# Shaping a nanobody against a cyanobacterial filamentous hemagglutinin domain

An arginine sits beside a patch of leucine and phenylalanine on the target, offering both a positive charge and a long stem for rings to lean against. The target is a filamentous hemagglutinin family N-terminal domain protein from Cyanophyceae, and the binder is a nanobody. All structures and outcomes here are computed predictions, untested by experiment.

Target sequence: MYFSSLSRTTRAVFIGVVYTVQVAQVNAQILPDNTLGTENSTVVPNQTIRGIRSERIDGGAVRGNNLFHSFQEFNIDEGRGAYFSNPEGIQNILSRVTGENPSNILGVLGVLGNANLF

Starting nanobody: QVQLVESGGGLVQAGGSLRLSCAASRRISLFFVMAWFRQAPGKEREFVAKIFGIGDFTTYGDSVKGRFTISRDNAEYLVYLQMDSLKPEDTAVYYCAAADAFPNTNTESGVKYWGQGTQVTVSS

Numbering is sequential along each chain. That arginine is the target's Arg96, and it forms a salt bridge with the nanobody's Asp100. The nanobody's Leu30, Phe31, Phe52, Ile54 and Phe102 cover a largely nonpolar surface that includes the target's Phe68, Leu94 and Phe118, while its Asp56 and Phe57 meet the target's Arg63 to Asn65 stretch. Each variant is built on the running best, initially this design, and compared with it.

## Variant 1: G55L

If G55L is engineered into this binder, the target is predicted to find it a much looser partner. Gly55, in CDR2, only grazes the target's Asn65, Asn66 and Asn92, and with leucine there the binder has no reliable placement. The spot may lack room for a side chain, or the loop may need a backbone shape that glycine adopts most easily.

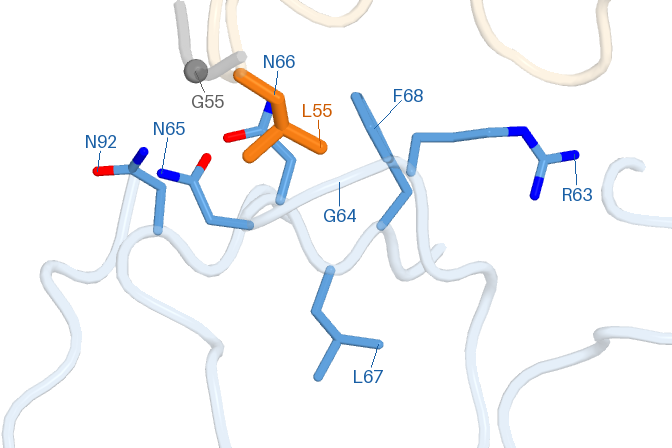
G55L is overlaid on the earlier pose near Asn65, Asn66 and Asn92, with the old side chain gray, the new one orange and target residues blue. Only one of the repeated predictions is pictured each time, with dashes for its possible hydrogen bonds; the text follows the consensus of the predictions, so the two can differ.

## Variant 2: L30T, F31Y, F52H, I54Y

Following L30T, F31Y, F52H and I54Y, the modelled complex shows severely impaired binding. The four original side chains together cover the target's Phe68, Leu94 and Phe118. Each replacement brings a polar group to this oily surface, plausibly explaining why no dependable pose emerges, though no single edit can be blamed.

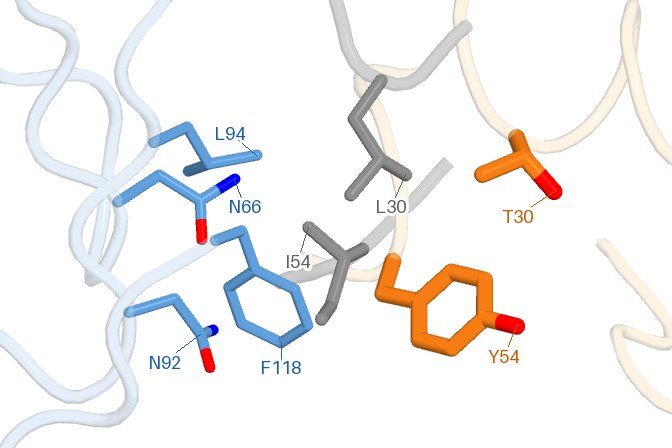
I54Y and L30T are overlaid on the earlier pose beside the target's Asn66, Asn92, Leu94 and Phe118.

## Variant 3: L30F, F57R, D100N, F102Y

For L30F, F57R, D100N and F102Y, predicted affinity declines steeply from the running best. The pose becomes uncertain, so only chemistry offers clues. Asn100 lacks the charge that paired with the target's Arg96, Arg57 brings a like charge toward its Arg63, and the bulkier Phe30 and Tyr102 may crowd their neighbors.

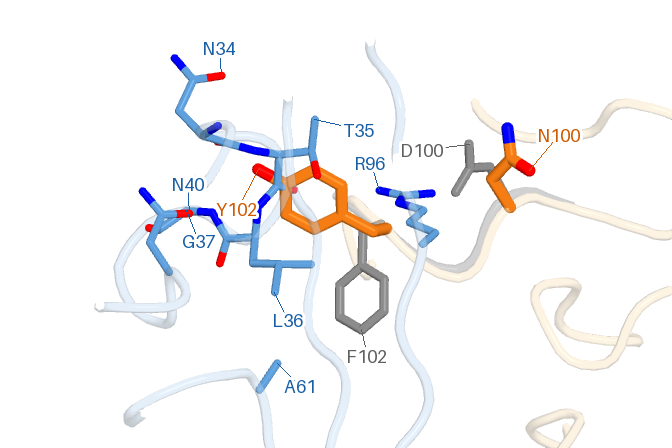
F102Y and D100N are overlaid on the earlier pose near the target's Leu36, Ala61 and Arg96.

## Variant 4: F31T

With F31T, the target is expected to find the binder a looser partner. Phe31, in CDR1, spans the target's Phe68, Leu94, Ser95 and Arg96, whereas threonine reaches only Leu94. The binder's Leu30 and Phe52 also lose contacts, and new ones from its Pro103 and Asn104 apparently cannot make up for the missing ring.

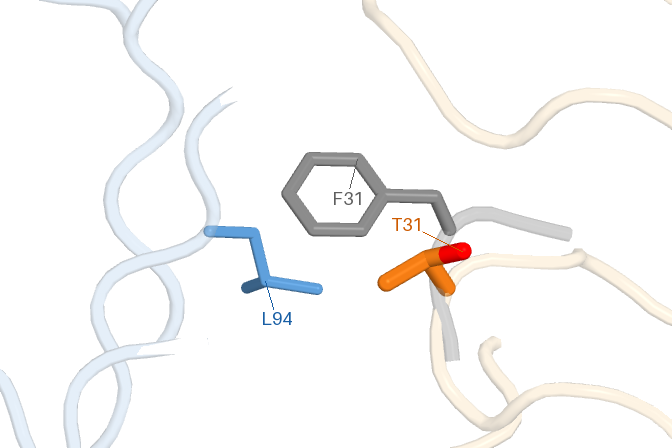
F31T is shown beside the target's Leu94, with the old binder overlaid on the new pose.

## Variant 5: I54Y

Following I54Y, the computed complex shows greatly impaired binding. Ile54, in CDR2, rests against the target's Asn92, Leu94 and Phe118, and its backbone hydrogen-bonds to Asn66. Tyrosine loses both Leu94 and that bond, and the binder's Leu30 parts from Phe118. A compact, branched side chain seems to fit better than a long ring, so this edit alone could account for variant 2.

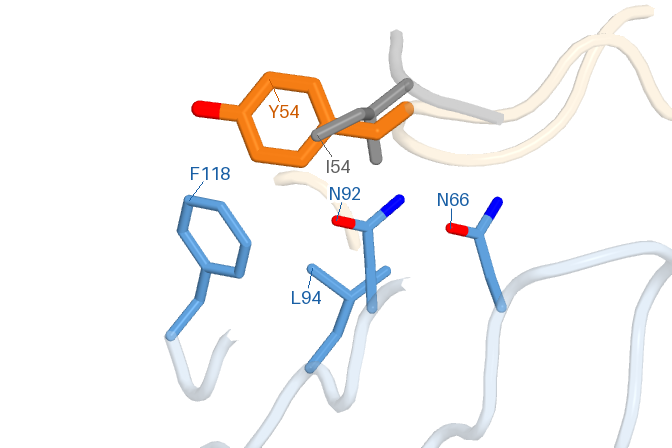
I54Y is shown among the target's Asn66, Asn92, Leu94 and Phe118.

## Variant 6: F102D

For F102D, predicted affinity falls far below the running best. Phe102, in CDR3, nestles against the target's Leu36, Ala61 and Phe68, and aspartate leaves the binder without a credible pose. Despite the target's nearby arginines, burying a carboxylate among nonpolar groups is probably too costly.

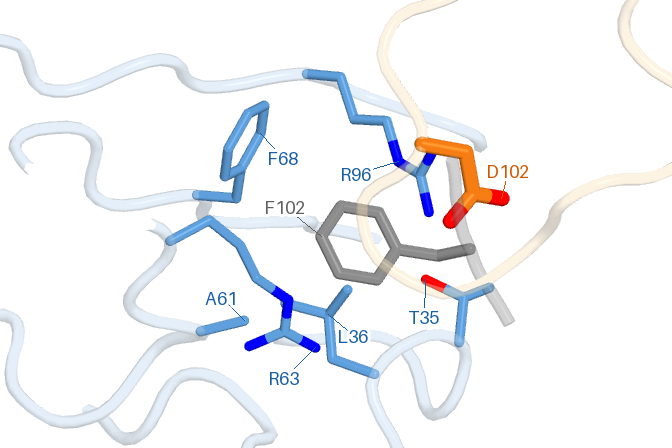
F102D is shown near the target's Leu36, Ala61, Arg63, Phe68 and Arg96.

## Variant 7: L30I, F32Y, F57Y, G110A

If L30I, F32Y, F57Y and G110A are engineered in, the target is predicted to find the binder a tighter partner. Ile30 keeps leucine's contacts with the target's Leu94 and Phe118, and Tyr57 keeps phenylalanine's with Arg63 and Gly64. Positions 32 and 110 have no lasting target contact before or after.

The binder's Pro103 now meets the target's Arg63 and Phe68, hinting that CDR3 settles differently, but the credit cannot be assigned to one edit. All four carry forward into the new running best.

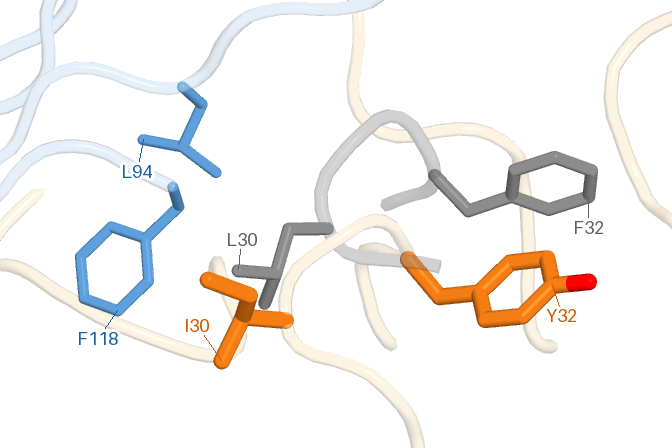
L30I and F32Y are shown with the target's Leu94 and Phe118.

## Variant 8: F31S, F52A, I54T, A101Y

Following F31S, F52A, I54T and A101Y, predicted binding is badly impaired. The first three edits shrink side chains covering the target's Arg63, Phe68, Leu94 and Phe118, while the fourth adds a ring where alanine just brushed Phe68. No trustworthy pose remains, likely because so much nonpolar surface is gone.

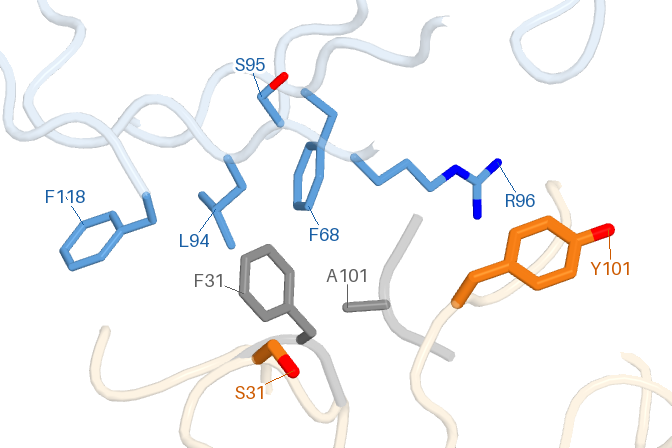
A101Y and F31S are overlaid on the earlier pose near the target's Phe68, Leu94, Arg96 and Phe118.

## Variant 9: F31P

For F31P, computed affinity drops sharply from the running best. Phe31 here lies against the target's Leu94 and Phe118, but proline keeps no stable contact. The binder's Ile30 and Ile54 also let go of Leu94, and its Phe52 leaves Arg63. Like threonine, proline lacks the ring's reach, and its rigid backbone may additionally distort CDR1.

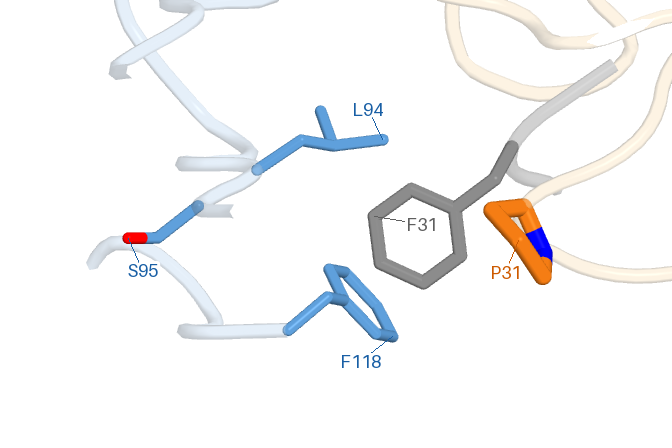
F31P is shown near the target's Leu94, Ser95 and Phe118.

## Variant 10: D100Y

With D100Y, the target is expected to find the binder a far looser partner. The salt bridge to the target's Arg96 disappears, and tyrosine finds no lasting replacement contact. The pose shifts, and although the binder's Phe31 gains Ser95, its Asp56 loses contacts with Asn65 and its Phe52 leaves Arg63. The charge pair seems to help align the whole interface.

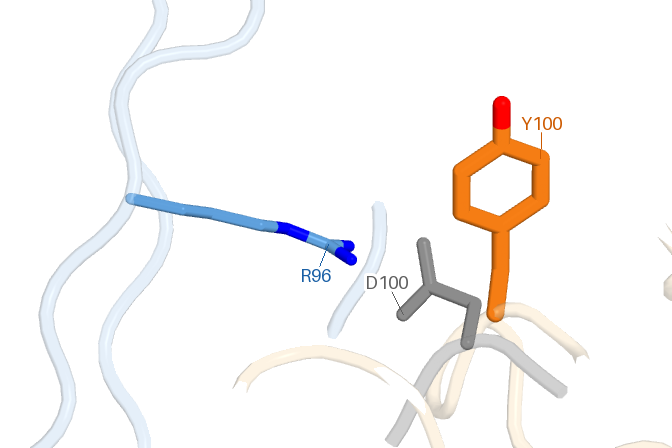
D100Y is shown with the target's Arg96.

## Variant 11: D56N

Following D56N, the modelled complex shows essentially unchanged binding. Asparagine preserves what aspartate did in CDR2: it lies against the target's Asn65 and hydrogen-bonds to it, both through its own backbone and to that of Asn65. Geometry apparently matters more than charge here. The running best keeps Asp56.

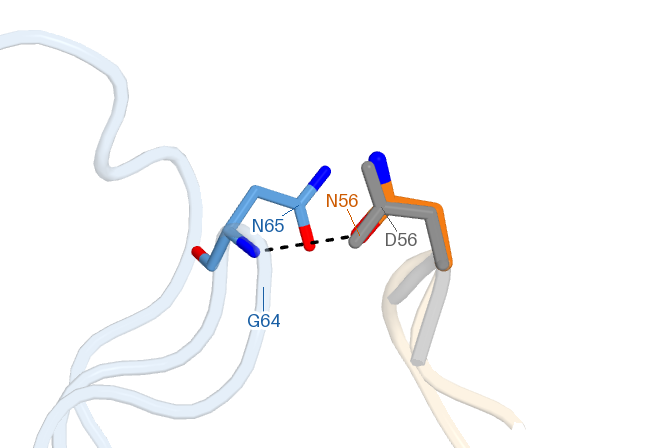
D56N is shown beside the target's Gly64 and Asn65.

## Variant 12: P103R

For P103R, predicted affinity improves over the running best. Proline touched the target's Ala61, Arg63 and Phe68, while arginine merely skims Thr35, so its own contacts do not explain the gain. Elsewhere, the binder's Phe31 adds Ser95 and Arg96, and its Ala101 closes onto Phe68. Removing proline may free CDR3 and let neighboring residues seat better. This edit carries forward.

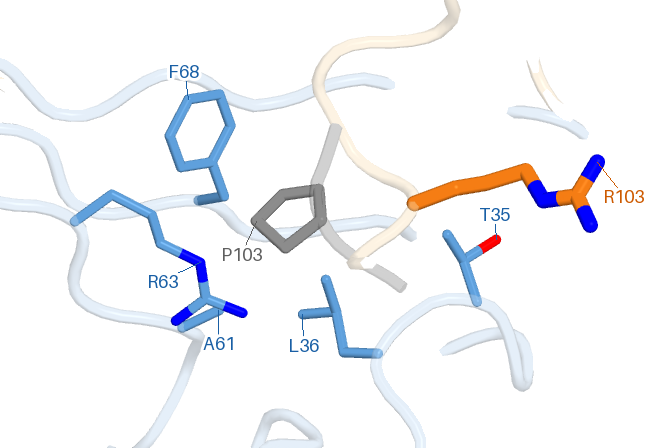
P103R is shown near the target's Thr35, Ala61, Arg63 and Phe68.

## Variant 13: G55F

If G55F is engineered in, the target is predicted to find the binder a much looser partner. Glycine again has only glancing contact with the target's Asn65, Asn66 and Asn92, and phenylalanine, like leucine, yields no convincing pose. Light contact need not mean spare room.

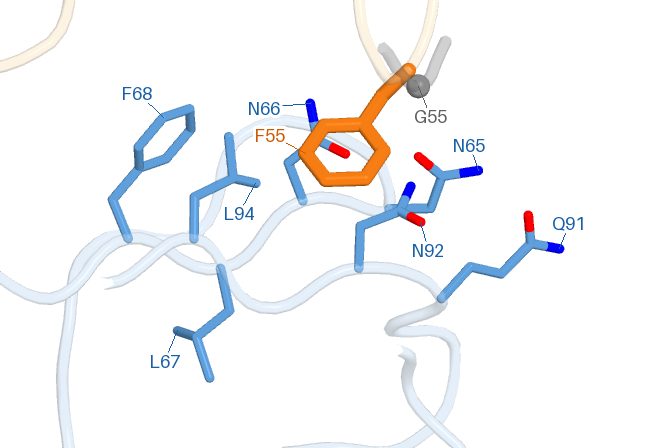
G55F is overlaid on the earlier pose near the target's Asn65, Asn66, Asn92 and Leu94.

## Variant 14: F31S, D56R, Y57W, N104F

Following F31S, D56R, Y57W and N104F, computed binding is heavily impaired. The edits remove the Phe31 ring, enlarge both residues facing the target's Arg63 to Asn65 stretch, and take away the side chain of Asn104, which hydrogen-bonds to Arg63 in the running best. With the pose unresolved, their effects cannot be separated.

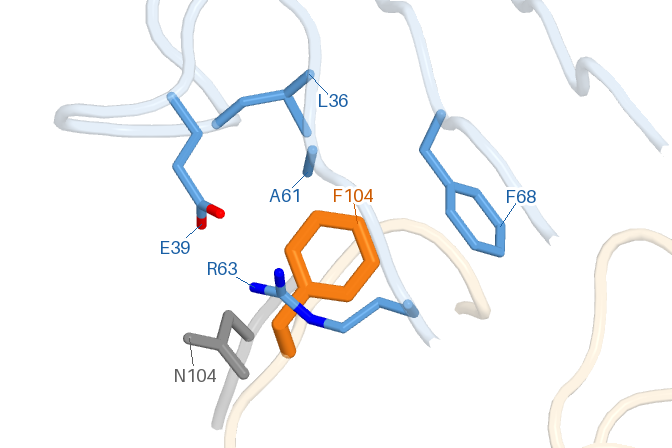
N104F is shown near the target's Leu36, Glu39, Arg63 and Phe68.

## Variant 15: F52W, D56T, Y57W, N104D

For F52W, D56T, Y57W and N104D, predicted affinity lies far below the running best. Trp57 retains the target's Arg63 and Gly64, and Trp52 keeps Phe68 but trades Arg63 for Asn66. Thr56 and Asp104 lose their hold on the target, the binder's Ile54 loses its backbone bond to Asn66, and its Phe31 leaves Ser95 and Phe118. Together, the edits appear to unseat the hydrogen bonds of CDR2.

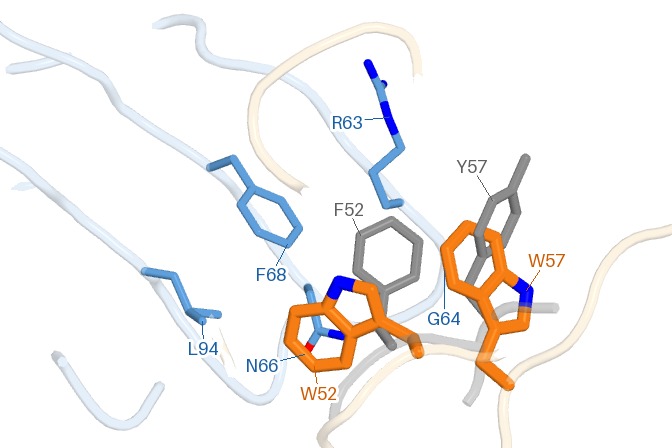
F52W and Y57W are shown with the target's Arg63, Gly64, Asn66 and Phe68.

## Variant 16: F31G, V33A, N104D, N106D

With F31G, V33A, N104D and N106D, the target is expected to find the binder a far looser partner. Gly31 gives up the target's Leu94, Ser95, Arg96 and Phe118, and positions 33 and 106 remain out of steady contact. Asp104 forms a salt bridge with the target's Arg63 but sits near its negatively charged Glu39. The lost ring is a likely contributor, given the single edits at position 31.

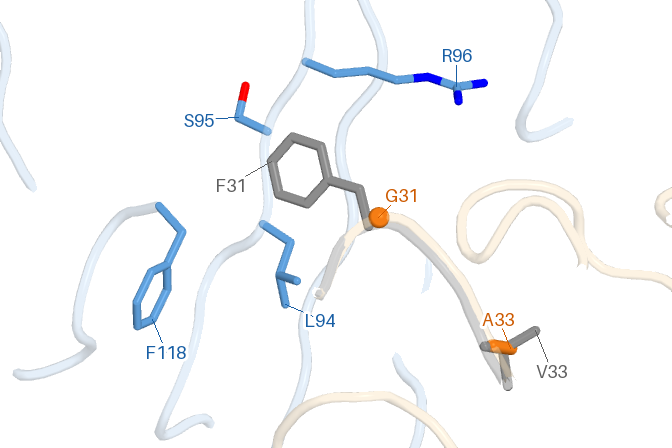
F31G and V33A are shown with the target's Leu94, Ser95, Arg96 and Phe118.

## Variant 17: F31T, A99G, N104D, T107R

Following F31T, A99G, N104D and T107R, the modelled complex shows impaired binding. Thr31 holds none of the ring's contacts, and positions 99 and 107 make no lasting ones before or after. Asp104 again pairs with the target's Arg63, while the binder's Arg103 settles against Thr35 but approaches the like-charged Arg96. The added salt bridge does not appear to offset these costs.

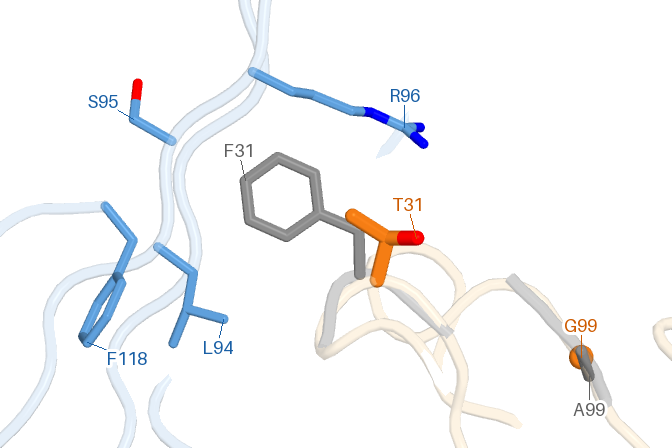
F31T and A99G are shown with the target's Leu94, Ser95, Arg96 and Phe118.

## The overall best design

Variant 12 is the overall best, carrying L30I, F32Y, F57Y, P103R and G110A. It is predicted to bind far better than the starting nanobody, with a confidently modelled interface.

Final sequence: QVQLVESGGGLVQAGGSLRLSCAASRRISIFYVMAWFRQAPGKEREFVAKIFGIGDYTTYGDSVKGRFTISRDNAEYLVYLQMDSLKPEDTAVYYCAAADAFRNTNTESAVKYWGQGTQVTVSS

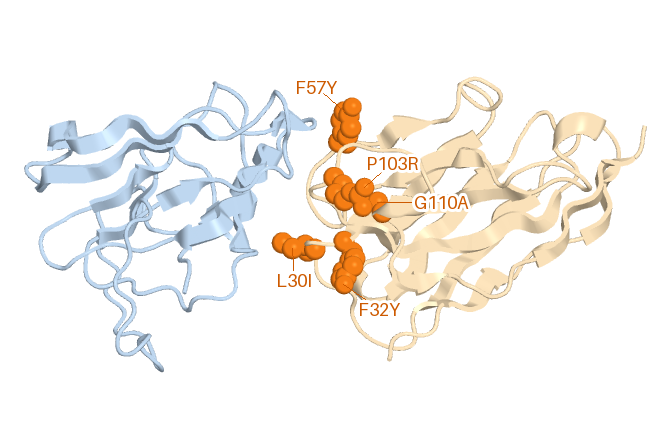
The final complex is shown with the target pale blue, the binder pale orange and the side chains that differ from the start as orange spheres.

## What this target wants

The predictions favor broad nonpolar coverage of the target's Phe68, Leu94 and Phe118. On the binder, that means phenylalanine at 31 and 102, both reaching Leu94, Ser95 and Arg96 in the final design, and compact isoleucine at 54. Ile30 and Phe52 complete the patch and Tyr57 lies along the target's Arg63 and Gly64, though these positions were never edited alone.

Among polar contacts, the predictions favor Asp100 opposite the target's Arg96, and either aspartate or asparagine at 56 opposite its Asn65. The binder's Asn104 hydrogen-bonds to Arg63, while the value of an acid there remains unsettled. Arginine is preferred to proline at 103, perhaps for the loop's sake.

They disfavor bulk in place of Gly55, small side chains at 31, tyrosine at 54 or 100, and an acid at 102.